The target is an N-acetyltransferase domain-containing protein from leotiomyceta.

Target sequence: MIDTTSTRPINVRDAVDEDINYIASLGSHVFSTTFGYSVPPHELQAYLDEAYSIPATSQDVKDPNKDMIVATTPDNTVIGFALLTRGTSEPCIVHLENTVEFQRIYVHPDYHGLGVGKILASRIEAMAKEQGFKHIWLGVWEENLKAQKVYEKLGYVKVGEHDFTIGEVVQTDNIMVKQL

Starting minibinder sequence: MEFSKEFLMILPRVLAYVEKVKERMKEKKTKEPSKDDAQNLILMLKLLYEYATGEYNKRPGAKLQ

A model of the two together, with the target as the first chain:
């Protein structure tokens, strides 16, 4: 017998101001647990305050060059978010036309394994295509091999690298691109 | 005064893109680049500026779980 009834309804919508606190908390938590071991604690906290704080999240939600979306349960509980960002590039992709950045995707750990990340990624790519972009790109930490395999299965291809700094710690992202 | 390796990698790609835009303008018999071509060139110049001035290092990558 094949069970076809196991899919939970997950809604995807634009982020609103009421979501900001939840997005900031989720982003800060996931970043800390994923990358926090790679930097000293005071440098991690400084980075979180700059990039994943409530004010920083509010700025991202309101930025006309960015589109933040959330994944919710039917009762409107935010269980993930993703960010599409215009007007950015990297040296290794600068020659590509009409590029847009898939800047962030985070899923609440208690909701892993339910396809939330794939739904968010699919919606981000659809939005990019609807907006007229021809290429979507992302940076993924070079040590995050699991995420790299996920992006490869979604059709992304590594085309270069970019170093970035958290405090005094230099990290390297692989730059991956998908043609839309 | 030295340009970074990234600047030196970006610059020839910008110049090649300008030639591509010129070819499109010739084929379409226009005197102005399209809006898309202009926007792409502006993005390239923005990146070149960032690497010329050292402002590029505030670009965290995507953080997927």
């Amino acid at each position: 017998m094949i069970d076809t009834t196991s899919t939970r309804p997950i809604n995807v919508r634009d982020a609103v101001d009421e979501d900001i606190n939840y997005i900031a908390s989720l982003g800060s938590h996931v970043f800390s647990t994923t990358f926090g071991y790679s930097v000293p604690p005071h440098e991690l906290q400084a980075y979180l305050d700059e990039a994943y704080s409530i004010p920083a999240t509010s700025q991202d939600v309101k930025d006309p060059n960015k589109d933040m979306i959330v994944a919710t349960t039917p009762d409107n509980t935010v269980i993930g978010f993703a960010l599409l960002t215009r007007g950015t590039s990297e040296p290794c992709i600068v020659h590509l036309e009409n590029t847009v950045e898939f800047q962030r995707i985070y899923v609440h750990p208690d909701y892993h394994g339910l396809g939330v990340g794939k739904i968010l990624a699919s919606r981000i790519e659809a939005m990019a295509k609807e907006q007229g972009f021809k290429h979507i790109w992302l940076g993924v930490w070079e040590e995050n091999l699991k995420a790299q395999k996920v992006y490869e299965k979604l059709g992304y291809v590594k085309v270069g690298e970019h170093d970035f700094t958290i405090g005094e710690v230099v990290q390297t992202d692989n730059i991956m691109v998908k043609q839309l | 005064m030295e340009f970074s390796k990234e600047f030196l990698m970006i610059l020839p790609r910008v110049l090649a893109y300008v030639e591509k835009v010129k070819e499109r303008m010739k084929e379409k018999k226009t005197k102005e680049p399209s809006k898309d071509d202009a926007q792409n060139l502006i993005l390239m110049l923005k990146l070149l500026y960032e690497y010329a001035t050292g402002e590029y290092n505030k670009r965290p990558g995507a953080k997927l779980q």

All structures and binding changes here come from a model's prediction of each variant's interface, not from measurement.

The first design makes D36N+L43F in the starting binder, our initial baseline. On the binder's second helix, Asp36 grazes target Asn98 and Leu43 rests against target Gly87, Thr88 and Ser89. Predicted affinity decreases sharply. No reliable bound structure emerges; the phenyl ring may crowd the target loop, but neither substitution is tested alone.

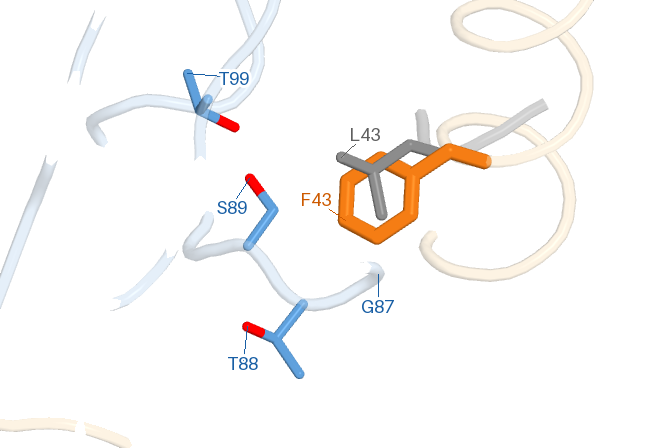
L43F laid onto the baseline pose, with the old side chain gray, the new one orange, and target Gly87, Thr88, Ser89 and Thr99 blue. Each close-up shows one of several predicted models, with close polar atoms joined by dashes; the discussion ignores those that don't recur across predictions.

K63R alters the binder's C-terminal tail, where Lys63 touches target Phe31, Phe35, Tyr106 and Phe164 and forms a salt bridge with Asp173. This substitution is expected to enhance affinity and enters the baseline. Arg63 keeps the bridge while reaching target Trp141 and hydrogen bonding to Gln171. Its flat guanidinium group probably suits this mix of aromatic and polar partners.

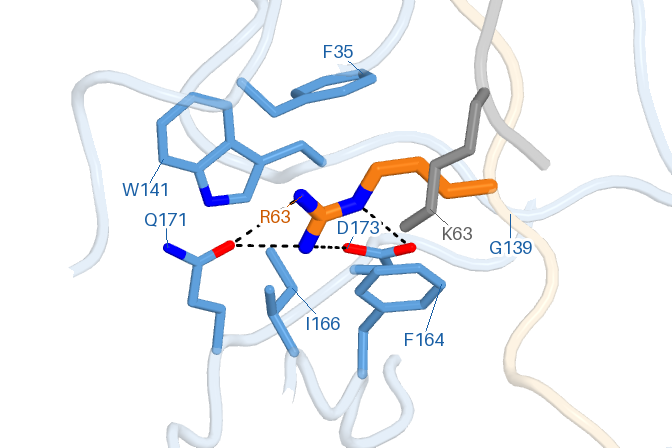
K63R among target Phe35, Trp141, Phe164, Gln171 and Asp173.

Next comes K46I+L64V. Binder Lys46, on the second helix, hydrogen bonds to the target's Gly87 backbone, while Leu64 in the tail sits among target residues including Phe102, Ile105, Leu138 and Tyr151. The design ranks worse. Val64 keeps much of that packing, but Ile46 makes no lasting contact, so the lost hydrogen bond is a plausible cost.

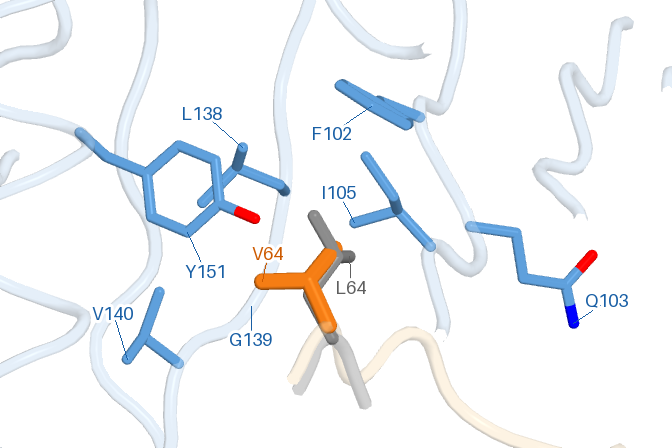
L64V beside target Phe102, Ile105, Leu138 and Tyr151.

I10F+R63K enlarges a first-helix residue touching target Pro91 and Val94, and replaces the arginine bonded to target Gln171 and Asp173. The pair is strongly disfavored by the calculation. The binder cannot be placed with confidence, leaving no contacts to explain the drop.

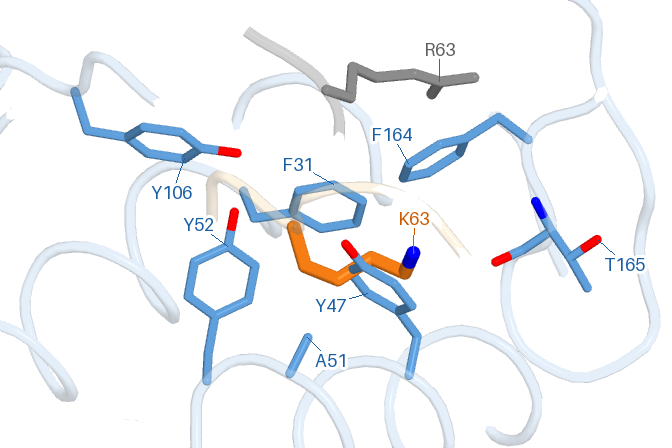
R63K laid onto the baseline pose, near target Phe31, Tyr106 and Phe164.

K20L+R63P replaces two salt-bridging binder residues: Lys20 on the first helix pairs with target Glu97, and Arg63 with target Asp173. Predicted affinity is essentially unchanged, and the baseline stays. Both bridges disappear and Pro63 only brushes the target, although binder Tyr17 gains a hydrogen bond to target Glu97. The contacts do not explain why so much loss is tolerated.

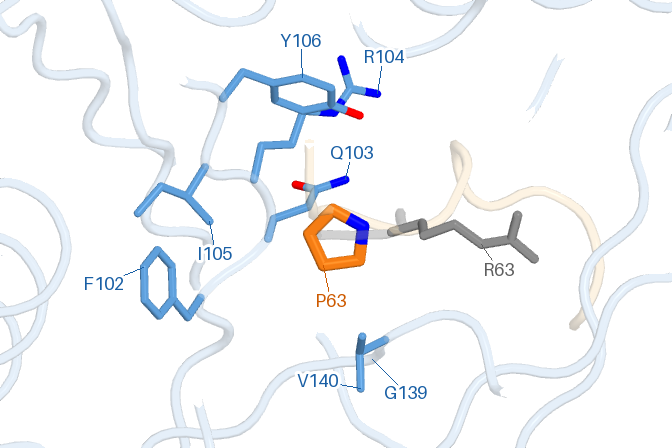
R63P near target Ile105 and Tyr106.

In E6K+A62M, the binder's first-helix Glu6 starts against target Pro91, and its tail residue Ala62 against target Gln103. Together the substitutions are predicted to destabilize the complex greatly. Lys6 still touches Pro91 and Met62 meets target Arg104, but binder Arg59 loses its salt bridge to target Glu101. Either the charge reversal or extra bulk in the tail could be responsible.

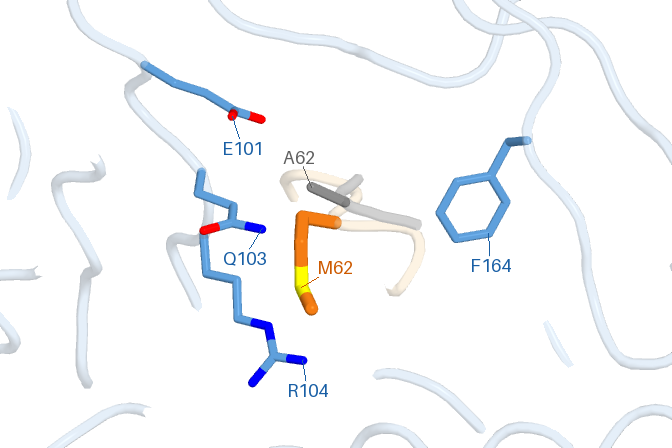
A62M with target Glu101, Gln103 and Arg104.

E6D shortens the same binder glutamate beside target Pro91 while keeping its charge. It ranks about level with the baseline and is not carried forward. Asp6 maintains the contact, suggesting that this small difference in reach matters little.

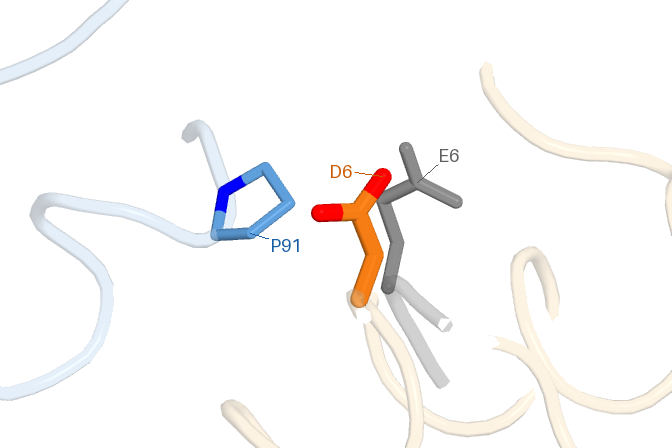
E6D next to target Pro91.

R13I+L64V pairs the valine substitution near target Leu138 and Tyr151 with a first-helix change. Binder Arg13 lies against target Val94 and His95 and hydrogen bonds to the Pro91 backbone. Predicted affinity increases, and both substitutions join the baseline. Ile13 keeps the packing without the hydrogen bond, Val64 gives up target Phe102 and Gln103 but reaches Val140, and binder Gln65 gains a hydrogen bond to target Thr34. Compact hydrophobic side chains may fit these sites well, though their contributions cannot be separated.

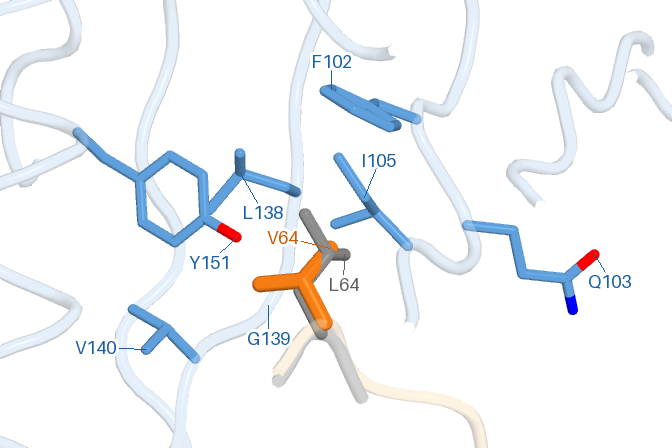
L64V among target Ile105, Leu138, Val140 and Tyr151.

E6R+R63K reverses the binder's charge beside target Pro91 and replaces the arginine contacting target Trp141, Phe164, Gln171 and Asp173. This design ranks far worse. Arg6 still meets Pro91, and Lys63 holds Asp173 but loses the other three partners. Binder Val64 also sheds contacts, so a less snug tail may be part of the cost.

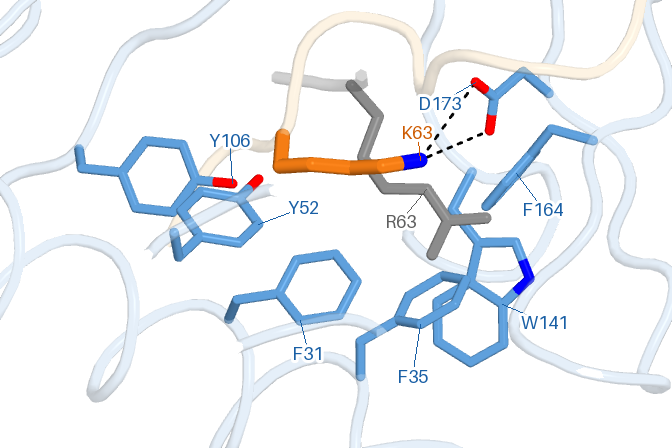
R63K with target Phe31, Tyr106, Trp141 and Asp173.

N40Q+L47Q changes the second helix. Binder Asn40 touches target Glu97 and hydrogen bonds to the Asn98 backbone, while binder Leu47 covers target Ser89, Glu90, Pro91 and Val94. The pair is expected to reduce affinity substantially. Both glutamines find backbone hydrogen bonds, but Gln40 leaves Asn98 and Gln47 leaves Pro91. New polar bonds may not repay the loss of hydrophobic packing.

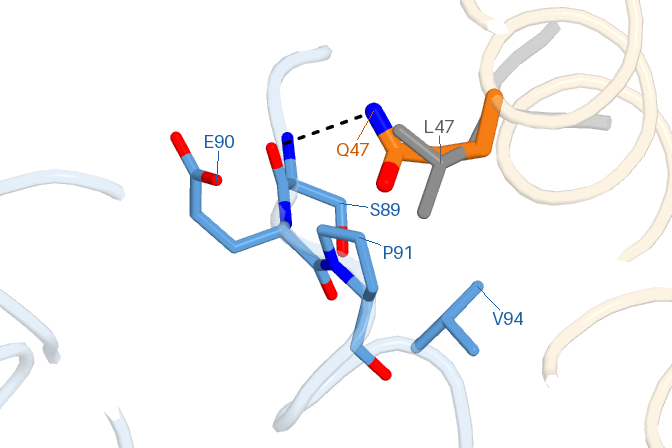
L47Q against target Ser89, Glu90, Pro91 and Val94.

D36I+L47I puts isoleucine at binder Asp36, which skims target Asn98, and at Leu47, over target Pro91 and Val94. The calculation disfavors it. Ile36 remains peripheral, Ile47 loses Val94, and several tail contacts rearrange. Branching closer to the backbone may make isoleucine a poorer fit at position 47.

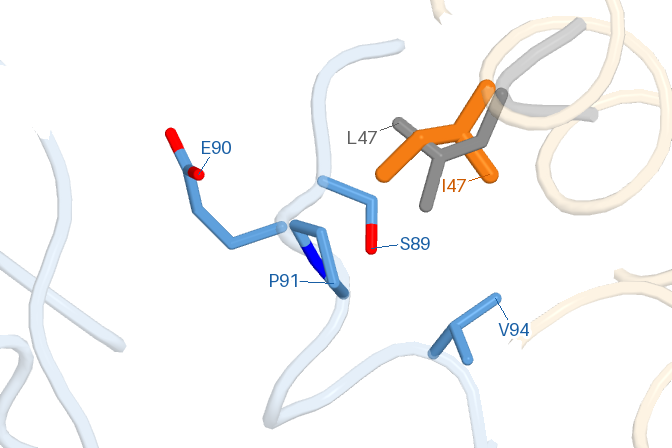
L47I beside target Ser89, Glu90, Pro91 and Val94.

With N40H+R63Q, the binder changes the asparagine bonded to the target's Asn98 backbone and the arginine paired with target Asp173. Predicted affinity decreases. The binder shifts, His40 bonds to the backbone of target Val94 and Leu96, and neutral Gln63 loses the salt bridge and most aromatic contacts. Either substitution could contribute.

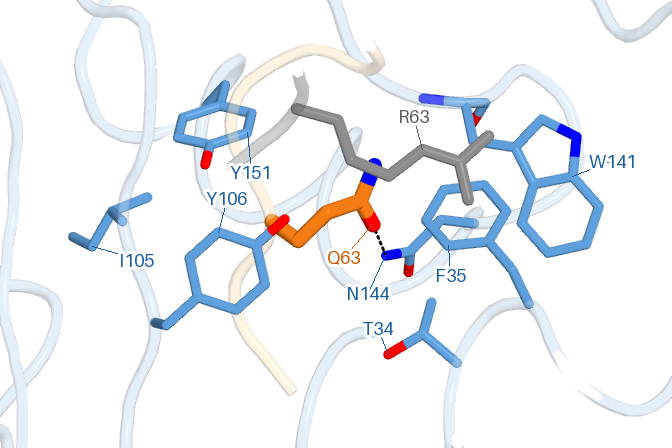
R63Q with the old binder laid onto the new pose, near target Phe35, Ile105 and Trp141.

K46F+A62V replaces binder Lys46, bonded to target Gly87, and binder Ala62, which now touches target Gln103 and Arg104. The result ranks far below the baseline. Phe46 finds no stable partner, and Val62 retains only Gln103. A missing hydrogen bond and a branched residue in the tail are both plausible penalties.

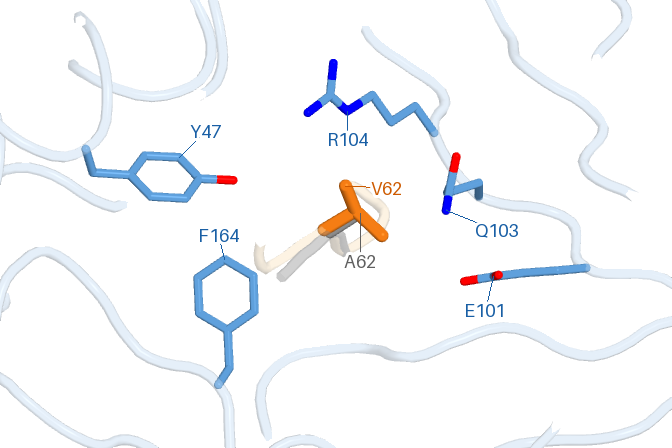
A62V near target Glu101, Gln103 and Arg104.

R63K now appears alone, at the binder site touching target Trp141, Gln171 and Asp173. It is predicted to destabilize the complex. Lys63 keeps the salt bridge but loses Trp141 and Gln171, and binder Val64 loses its backbone bond to target Gly139. Arginine's advantage over lysine thus seems to lie in shape and hydrogen bonding. The larger drop with E6R+R63K suggests that Arg6 carries a cost of its own.

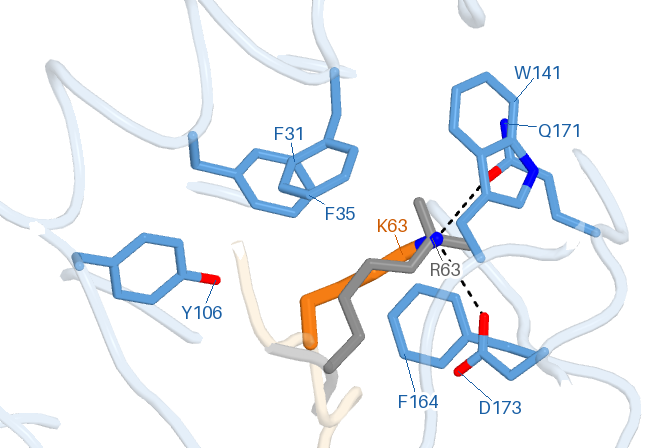
R63K among target Phe35, Trp141, Gln171 and Asp173.

L43A+Y51W shrinks one second-helix residue and enlarges another: Leu43 contacts target Gly87 through Ser89, and Tyr51 contacts target Pro91. The calculation shows no clear preference, so the baseline stands. Ala43 loses Ser89, Trp51 keeps Pro91, and binder Arg24 loses its salt bridge to target Glu97. The sites may be tolerant, or the effects may cancel.

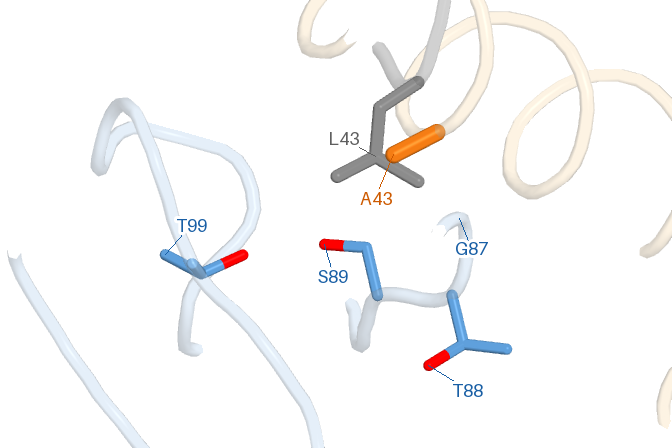
L43A beside target Gly87, Thr88 and Ser89.

K46M exchanges the binder lysine bonded to the target's Gly87 backbone for an uncharged chain of similar length. It is expected to reduce affinity. Met46 makes no persistent contact, like isoleucine and phenylalanine before it. This single substitution supports the inference that the lysine's amino group matters.

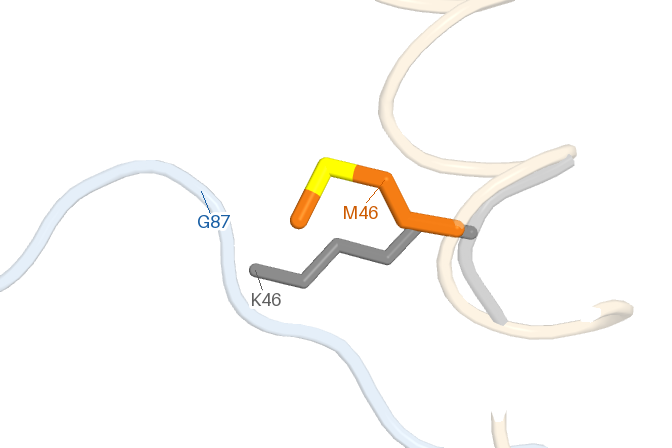
K46M next to target Gly87.

L47D+A62M changes the binder leucine over target Pro91 and Val94 and the alanine beside target Gln103 and Arg104. Predicted affinity decreases steeply. No dependable binding arrangement is found, though a charge on a hydrophobic patch and a crowded tail are reasonable suspects.

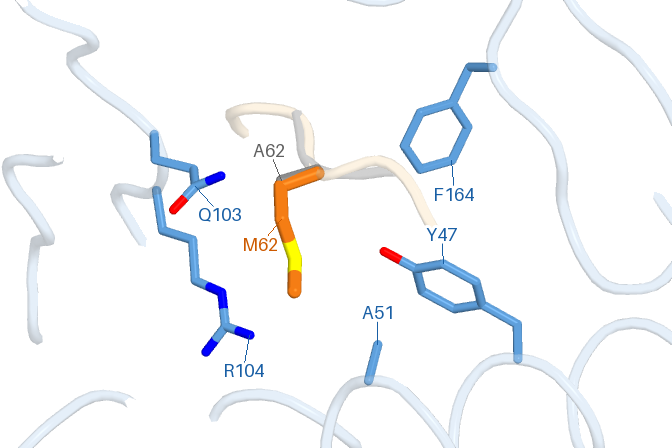
A62M near target Gln103, Arg104 and Phe164.

M44K+A62S alters the binder's second-helix Met44, which touches target Val94, and again Ala62, against target Gln103 and Arg104. This design is favored by the calculation and becomes the baseline. Lys44 keeps the Val94 contact and hydrogen bonds to the backbone of target Val94 and Leu96. Ser62 settles against target Glu101 and Leu138 and bonds to the backbone of Phe102 and Gly139. Both plausibly help by satisfying backbone groups, but neither is tested alone.

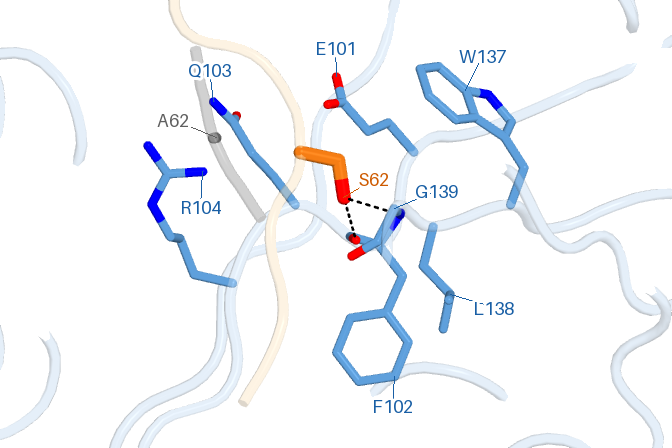
A62S among target Glu101, Phe102, Leu138 and Gly139.

This last design is the best overall. It carries R13I+M44K+A62S+K63R+L64V, ranks far better than the start, and has a confidently predicted interface.

Final sequence: MEFSKEFLMILPIVLAYVEKVKERMKEKKTKEPSKDDAQNLILKLKLLYEYATGEYNKRPGSRVQ

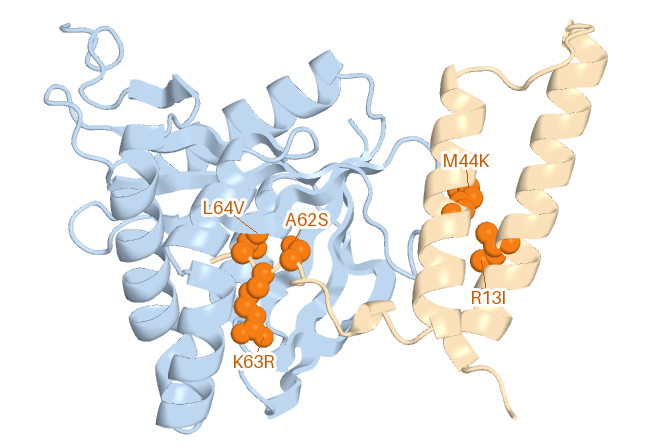
The final complex, with the target pale blue, the binder pale orange, and side chains that differ from the start as orange spheres.

The predictions favor a binder that holds this target in two places. Its helices cover the target loop from Gly87 to Asn98, with binder Ile10, Ile13 and Leu47 providing hydrophobic packing around target Pro91 and Val94. Binder Asn40, Lys44 and Lys46 hydrogen bond to the loop's backbone, with the clearest evidence for Lys46. Binder Lys20 and Arg24 pair with target Glu97, although each bridge is lost in a design with little change in predicted affinity.

The binder's tail lies along the target's strands. Here the predictions favor a small polar serine at 62, a compact hydrophobic residue at 64, and arginine over lysine at 63, where proline's tolerance remains unexplained. They argue against hydrophobic replacements for Lys46. On the less direct evidence of paired substitutions, they also discourage positive charge at binder position 6, larger residues at 40, methionine or valine at 62, and polar or differently branched replacements for Leu47.